Biochemist: The target is translation initiation factor 1A from Thermoprotei, possibly just one domain of it, and the binder is a 63-residue minibinder.

Target sequence: MSKKEEGSRNEFPRPDESSVVCVVEKILGGDHFIAKCSDGKKRLTRIPGRLRRKMWIKERDVVLVAPWDMQSDTKADLLYKYSNNEVRKLVQEKLIPPELLEGA

Starting binder: SAEMLAELRRLEPRFRAELREFFEEEPDRGRYSEAEIERIIREAVRIMLESEVEKFRARAAAQ

The predicted pose of the binder on its target:
Amino acid sequence: MSKKEEGSRNEFPRPDESSVVCVVEKILGGDHFIAKCSDGKKRLTRIPGRLRRKMWIKERDVVLVAPWDMQSDTKADLLYKYSNNEVRKLVQEKLIPPELLEGA
Amino acid sequence: SAEMLAELRRLEPRFRAELREFFEEEPDRGRYSEAEIERIIREAVRIMLESEVEKFRARAAAQ
């Protein structure tokens, strides 16, 4: 039903000036992982406390992260985890370079 | 190349210092032993430095 009715109920955040789409490259433990990001940078990314019990992160997941204001090239906080359908829409909207999804 | 090695030597301590602050300033400070923090930082820095090598090589190949 919802898969045919498309994603109006599945509204999801898009990257903007303070967020970037990434792929989970390596889980390091302790609620931290390396994100390979669409801007060509790799960041140690934290799962914030409000999300820790709500999100199950695994390698190759596509996520939205917020780089920190300082040292934004190396550190980020997790904002959102995309479903496979949402990833397809991000590709259709050209918000992810296809090569990002091939890495890993 | 000498340029790549010089850049890596400069970047390694910066990455290490920046990532260590992650564990000293977090609301969950103290959740990890010193050994766990060191392990995480070592692996993260390795991955980041390898990424810089890949970027350097990609630029050279595009010339």

Where do they meet?

Structural biologist: Two binder helices and their connecting loop lie against the target's strands and neighboring loops, where hydrophobic side chains sit among lysines and arginines. Every structure and binding effect here is computed, not measured.

Biochemist: Each trial alters the best design so far. What does Phe23→Ser do in the binder's first helix?

Structural biologist: It is predicted to leave stability about the same. Phe23 rests against target His32 and Leu44, whereas serine hydrogen-bonds to target Arg46, and binder Glu26 gains a salt bridge to target Arg52. Polar gains may offset the lost packing. The starting design stays.

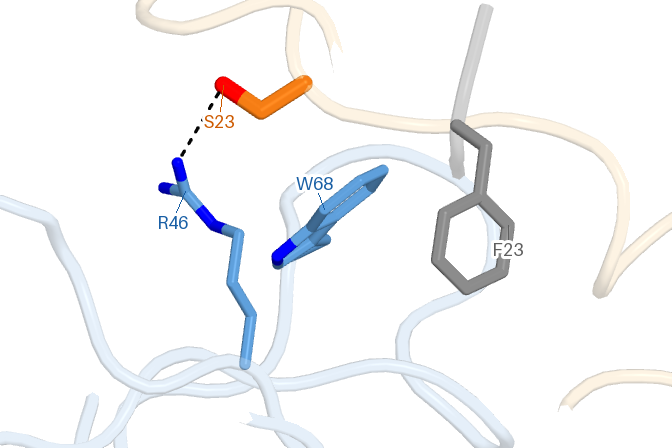
Phe23→Ser near target Arg46 and Trp68, with the old binder laid onto the new pose, the old side chain gray, the new one orange and target residues blue. The close-ups each come from a single predicted structure, whose polar contacts are dashed; some don't hold up in repeat predictions, and the text doesn't count them.

Biochemist: And Met48→Phe, in the second helix?

Structural biologist: That replacement is predicted to destabilize the complex and is dropped. Both side chains touch target Lys42, Arg43 and Thr74, but the ring trades Leu44 for Ile34. Binder Phe23 also loses target Leu44, and binder Lys55 loses its hydrogen bond to the target's Gly40 backbone. The rigid ring may fit these surroundings less easily.

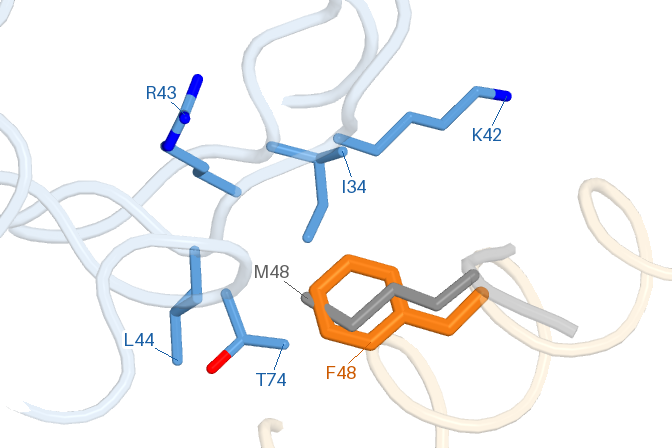
Met48→Phe among target Ile34, Lys42, Arg43, Leu44 and Thr74.

Biochemist: What about Phe22→Trp/Glu26→Ser/Met48→Phe?

Structural biologist: Together they are predicted to stabilize the complex, making this the best design so far. Trp22 keeps target Leu44, Arg46, Trp68 and Lys75, giving up His32 and reaching Ala76. Ser26 hydrogen-bonds to target Arg46, which glutamate only grazes, and Phe48 now touches target Leu44. The larger indole may fill the site better, but this trial cannot apportion credit.

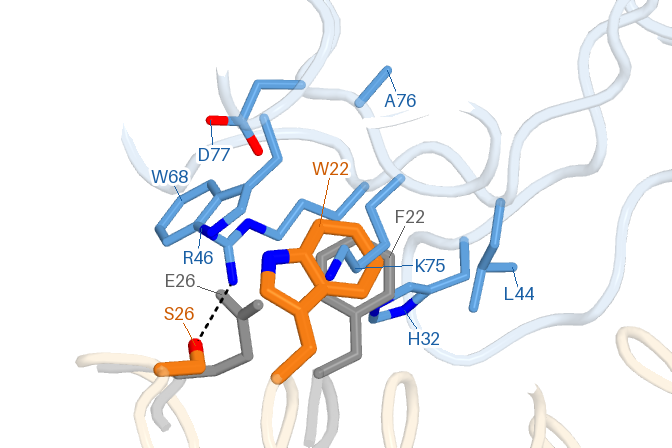
Phe22→Trp/Glu26→Ser with target His32, Leu44, Arg46, Trp68, Lys75 and Ala76.

Biochemist: On that background, how does Ile47→Val fare?

Structural biologist: The prediction is a less stable complex. Valine still meets target Ile34, but binder Leu19, Trp22 and Glu43 lose packing with target Lys75, Ala76 and Lys26, respectively. Removing one carbon may shift how the binder settles, and Ile47 stays.

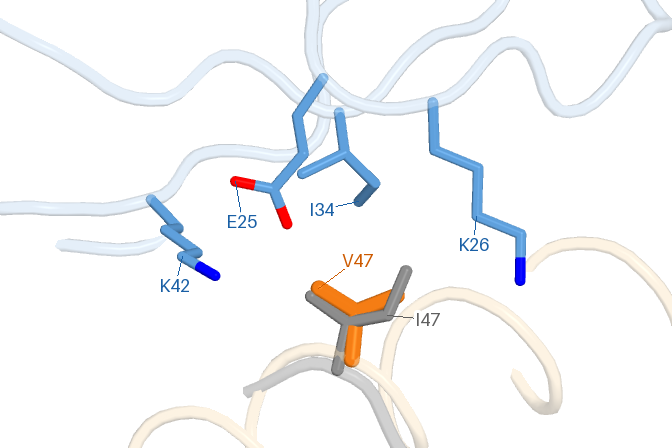
Ile47→Val near target Glu25, Lys26, Ile34 and Lys42.

Biochemist: What comes of Phe23→Tyr/Asp28→Met/Glu43→Asp?

Structural biologist: The set is predicted to destabilize the complex greatly, and the binder cannot be placed reliably. Beforehand, Phe23 touches target His32, loop residue Asp28 pairs with target Arg52, and Glu43 lies along target Lys26 and Leu28. Methionine cannot form a salt bridge and aspartate has less reach, but any of the three could be responsible.

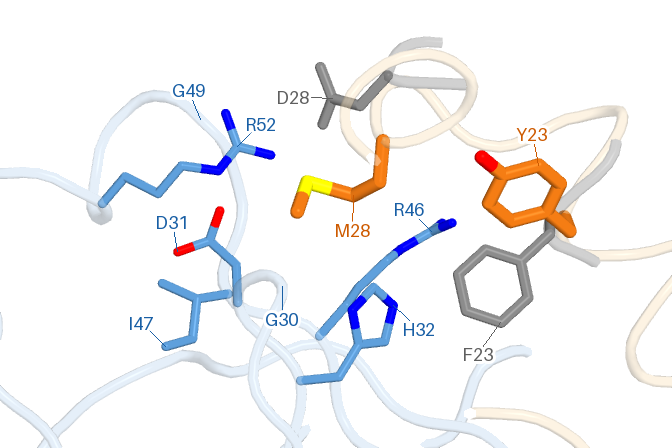
Phe23→Tyr/Asp28→Met laid onto the earlier design's pose, near target His32, Arg46 and Arg52.

Biochemist: And Glu18→Tyr/Phe23→Leu/Glu43→Trp?

Structural biologist: Strong destabilization is predicted, with no trustworthy arrangement to inspect. Glu18 only skims target Thr74 and Lys75, while the other replacements alter side chains touching target His32, Lys26 and Leu28. Removing two negative charges near lysines could hurt, as could the added bulk.

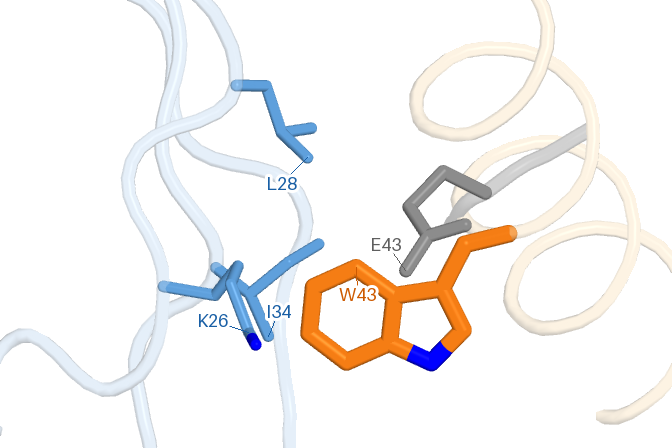
Glu43→Trp beside target Lys26, Leu28 and Ile34.

Biochemist: What does Ile47→Leu do?

Structural biologist: It is predicted to destabilize the complex severely. Isoleucine sits against target Ile34, but with leucine the binding geometry is uncertain. The two are the same size, so, taken with valine, this suggests that both branching and length matter here.

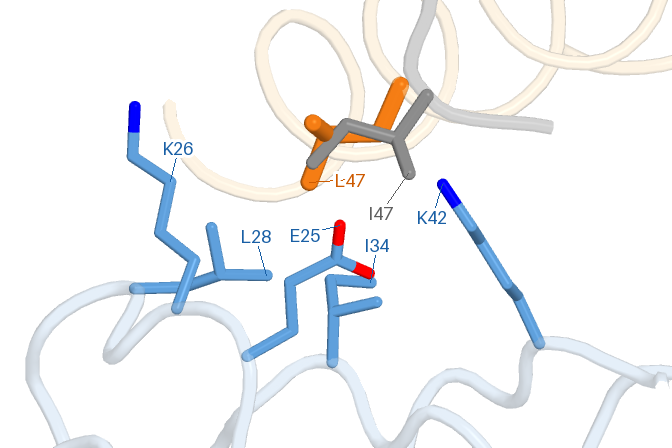
Ile47→Leu near target Lys26, Leu28, Ile34 and Lys42.

Biochemist: How about Arg39→Glu, also in the second helix?

Structural biologist: A far less stable complex is predicted, without a dependable placement. Arg39 hydrogen-bonds to the backbone of target Leu28. Glutamate is shorter and cannot donate to a backbone carbonyl, so the replacement probably removes an anchor.

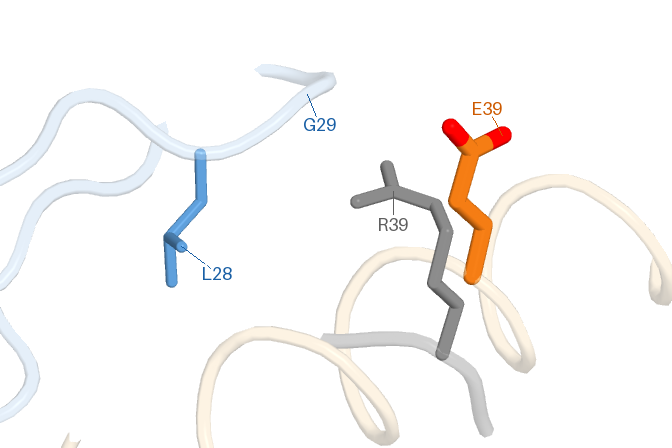
Arg39→Glu beside target Leu28 and Gly29.

Biochemist: What happens with Trp22→Tyr?

Structural biologist: Tyrosine is predicted to destabilize the complex, so Trp22 stays. It touches and hydrogen-bonds to target His32 and retains Leu44, Trp68 and Lys75, but loses Arg46 and Ala76. Binder Phe15 and Ile40 also part from target Thr74 and Leu44, respectively. The new hydrogen bond apparently cannot make up for the indole's broad surface.

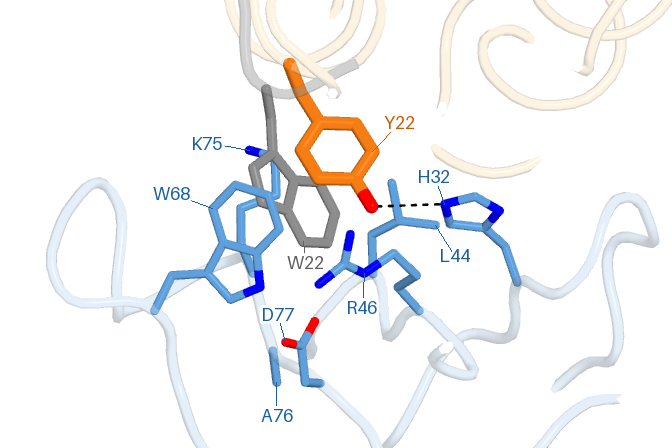
Trp22→Tyr among target His32, Leu44, Arg46, Trp68, Lys75 and Ala76.

Biochemist: And Glu36→Gln, early in the second helix?

Structural biologist: This is predicted to destabilize the complex and is not kept. Glu36 only brushes target Gly30, and glutamine makes no lasting contact. Binder Glu43 loses its packing against target Lys26, but the contacts do not really explain the result.

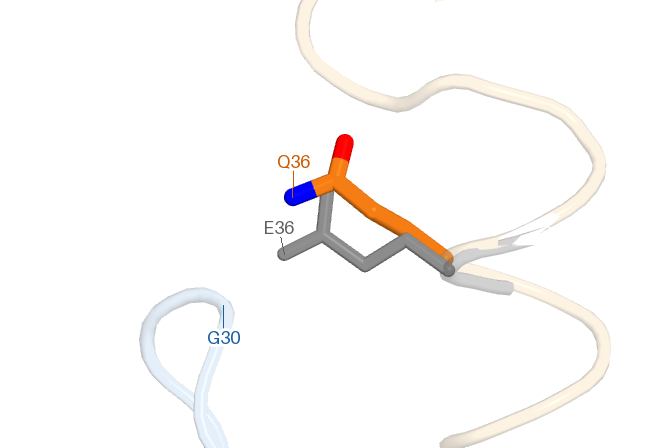
Glu36→Gln near target Gly30.

Biochemist: What does the reversion Trp22→Phe give?

Structural biologist: A large predicted destabilization. Phenylalanine regains target His32 but loses Ala76, and binder Leu19 slips from target Lys75. Because Ser26 and Phe48 remain, this trial isolates tryptophan's importance in this background, plausibly through its wider reach.

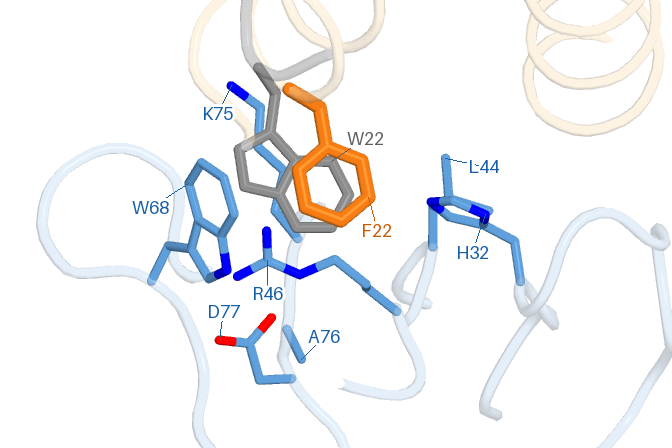
Trp22→Phe among target His32, Leu44, Arg46, Trp68, Lys75 and Ala76.

Biochemist: How does Arg39→Ile/Glu43→Leu/Phe48→Pro turn out?

Structural biologist: It is predicted to destabilize the complex sharply, leaving the new contacts unknown. Isoleucine cannot make Arg39's hydrogen bond, and leucine removes the charge near target Lys26. Proline removes the ring touching target Lys42, Arg43, Leu44 and Thr74, and may kink the helix. Their effects cannot be separated.

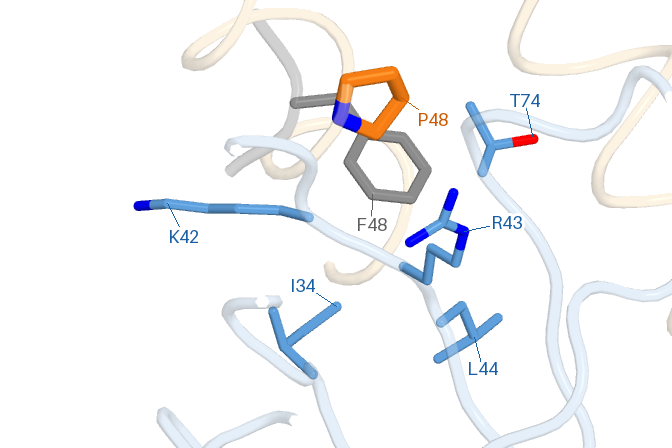
Phe48→Pro laid onto the earlier design's pose, near target Lys42, Arg43, Leu44 and Thr74.

Biochemist: What about Ile40→Tyr?

Structural biologist: The complex is predicted to be much less stable, and no convincing fit emerges. Ile40, on the second helix, nestles against target His32 and Leu44. There may be too little room for a long ring with a polar tip.

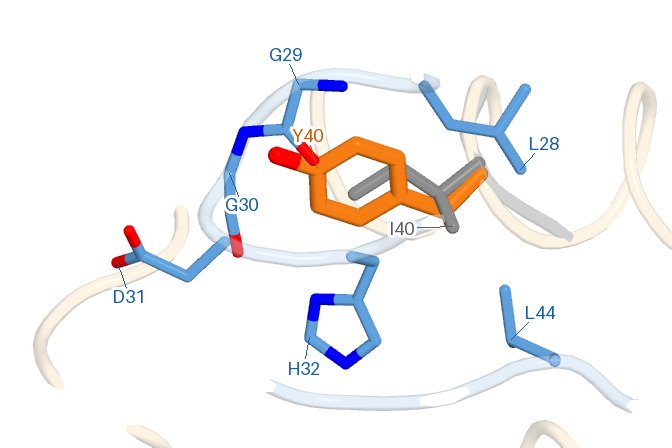
Ile40→Tyr laid onto the earlier design's pose, near target Leu28, Gly30, His32 and Leu44.

Biochemist: And Ala44→Ser, one turn along?

Structural biologist: That too is predicted to destabilize the complex greatly, leaving the binder's position unresolved. The binder's alanine puts its methyl group against target Leu44. Burying a hydroxyl there without a hydrogen-bond partner would probably be costly.

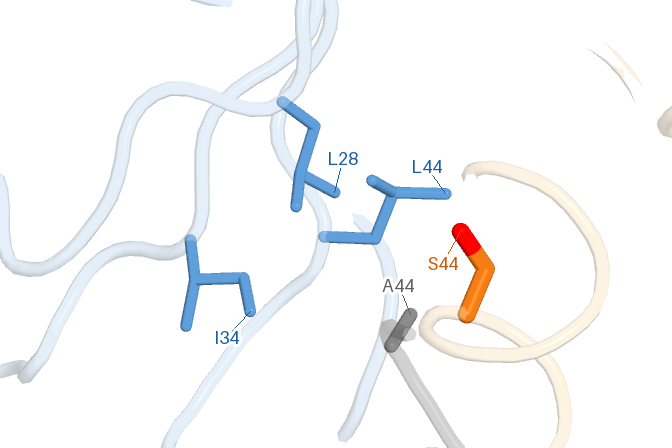
Binder Ala44→Ser facing target Leu28, Ile34 and Leu44.

Biochemist: Back in the first helix, what does Phe15→Trp do?

Structural biologist: It is predicted to stabilize the complex and joins the best design so far. Either ring lies against target Thr74. The indole may cover it more fully, though no new partner explains the gain. Binder Glu43 loses packing with target Lys26 here too, so that packing seems dispensable, although the pair does form a salt bridge.

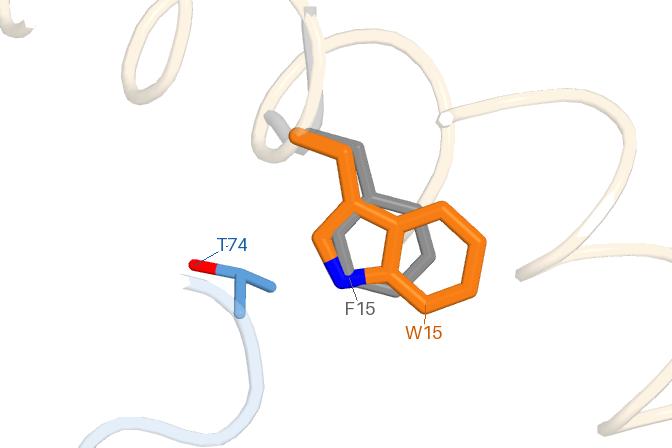
Phe15→Trp beside target Thr74.

Biochemist: What follows from Asp28→Tyr/Glu43→Leu/Phe48→Gly?

Structural biologist: Heavy destabilization is predicted, with no reliable model of the interface. The trial removes the acids paired with target Arg52 and Lys26, along with the ring against target Lys42, Arg43 and Thr74. Glycine also tends to loosen helices, so several causes are plausible.

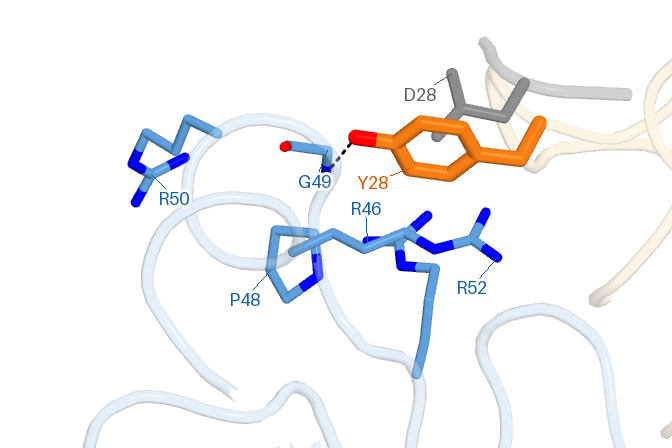
Asp28→Tyr near target Arg46, Gly49 and Arg52.

Biochemist: And Asp28→Phe/Glu43→Thr/Ser51→Asp?

Structural biologist: These are predicted to destabilize the complex strongly, and the set is dropped. Phe28 leans on target Arg46 in place of the salt bridge to Arg52. Thr43 keeps target Leu28 but loses the bridge to Lys26. Asp51 adds a bridge to target Lys42, which seemingly cannot offset the other replacements.

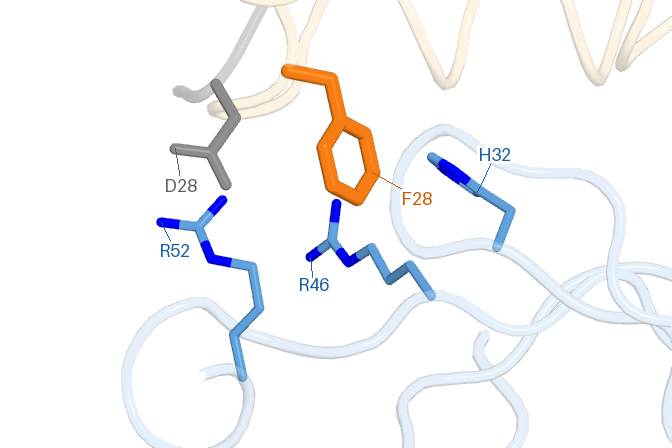
Asp28→Phe near target His32, Arg46 and Arg52.

Biochemist: What does Glu43→Tyr do alone?

Structural biologist: It is predicted to make the complex far less stable. Tyrosine touches target Lys26 and Leu28 but cannot supply the salt bridge. Binder Trp22 also loses target Ala76, and binder Ile47 loses target Lys26. Charge appears to serve this position better than bulk.

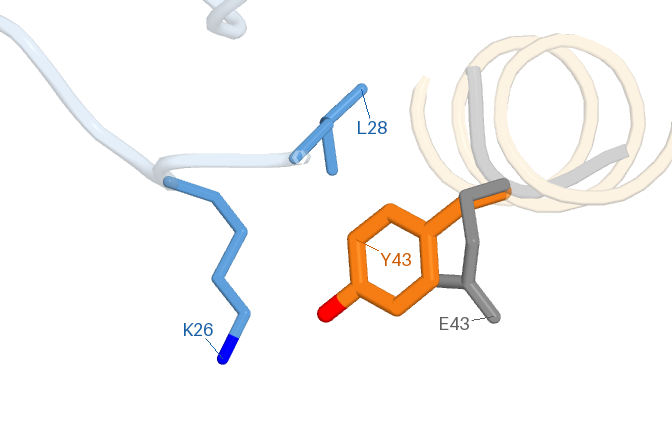
Glu43→Tyr beside target Lys26 and Leu28.

Biochemist: And Ser51→Asp alone?

Structural biologist: This replacement is predicted to stabilize the complex and is carried forward. Like serine, aspartate touches target Lys42 from the second helix, but its carboxylate adds a salt bridge, the likely source of the gain. That points to Asp28→Phe, Glu43→Thr or both as the liability in the earlier combination.

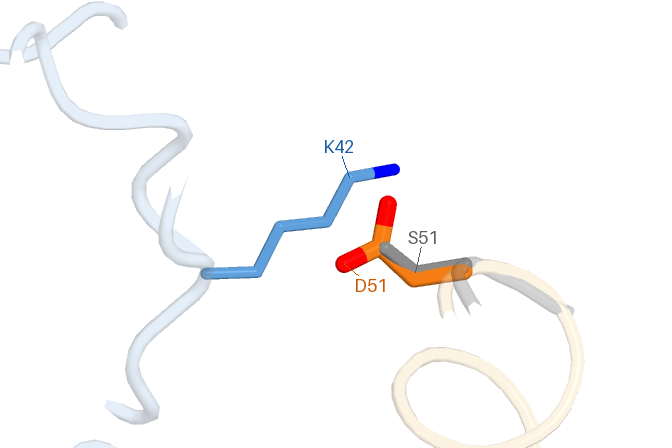
Ser51→Asp beside target Lys42.

Biochemist: Which design is best overall?

Structural biologist: The one carrying Phe15→Trp/Phe22→Trp/Glu26→Ser/Met48→Phe/Ser51→Asp. Its complex is predicted to be far more stable than the starting one, and its interface is modelled with confidence.

Final sequence: SAEMLAELRRLEPRWRAELREWFEESPDRGRYSEAEIERIIREAVRIFLEDEVEKFRARAAAQ

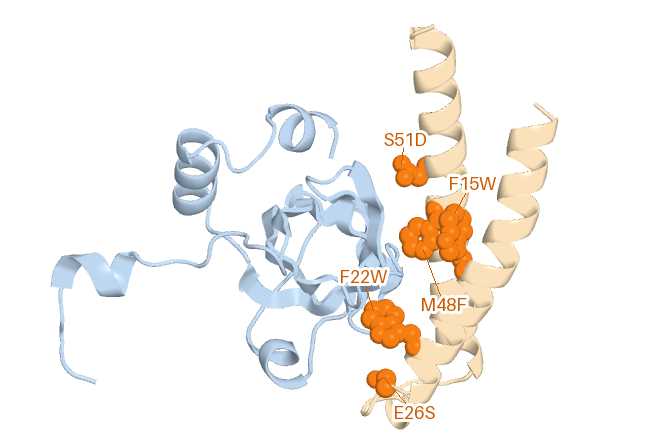
The whole final complex, with the target pale blue, the binder pale orange and side chains that differ from the start as orange spheres.

Biochemist: So what does this target want from a binder?

Structural biologist: The predictions favor broad aromatic rings on the first helix: Trp22 against target Leu44, Arg46, Trp68, Lys75 and Ala76, and Trp15 over target Thr74. On the second helix they favor closely fitted aliphatic side chains, with Ile40 and Ala44 at target Leu44 and Ile47 at target Ile34. Ser26 and Phe48 are retained without individual evidence of benefit, and Phe48 alone is unfavorable in the starting design.

Around that core, they favor binder Asp28, Glu43 and Asp51 opposite target Arg52, Lys26 and Lys42, respectively, while Arg39 holds the target's Leu28 backbone. They argue against a smaller ring at binder position 22, a neutral amide at 36, an acid at 39, bulk at 40, a hydroxyl at 44, reshaping 47, and exchanging salt-bridging acids for uncharged side chains.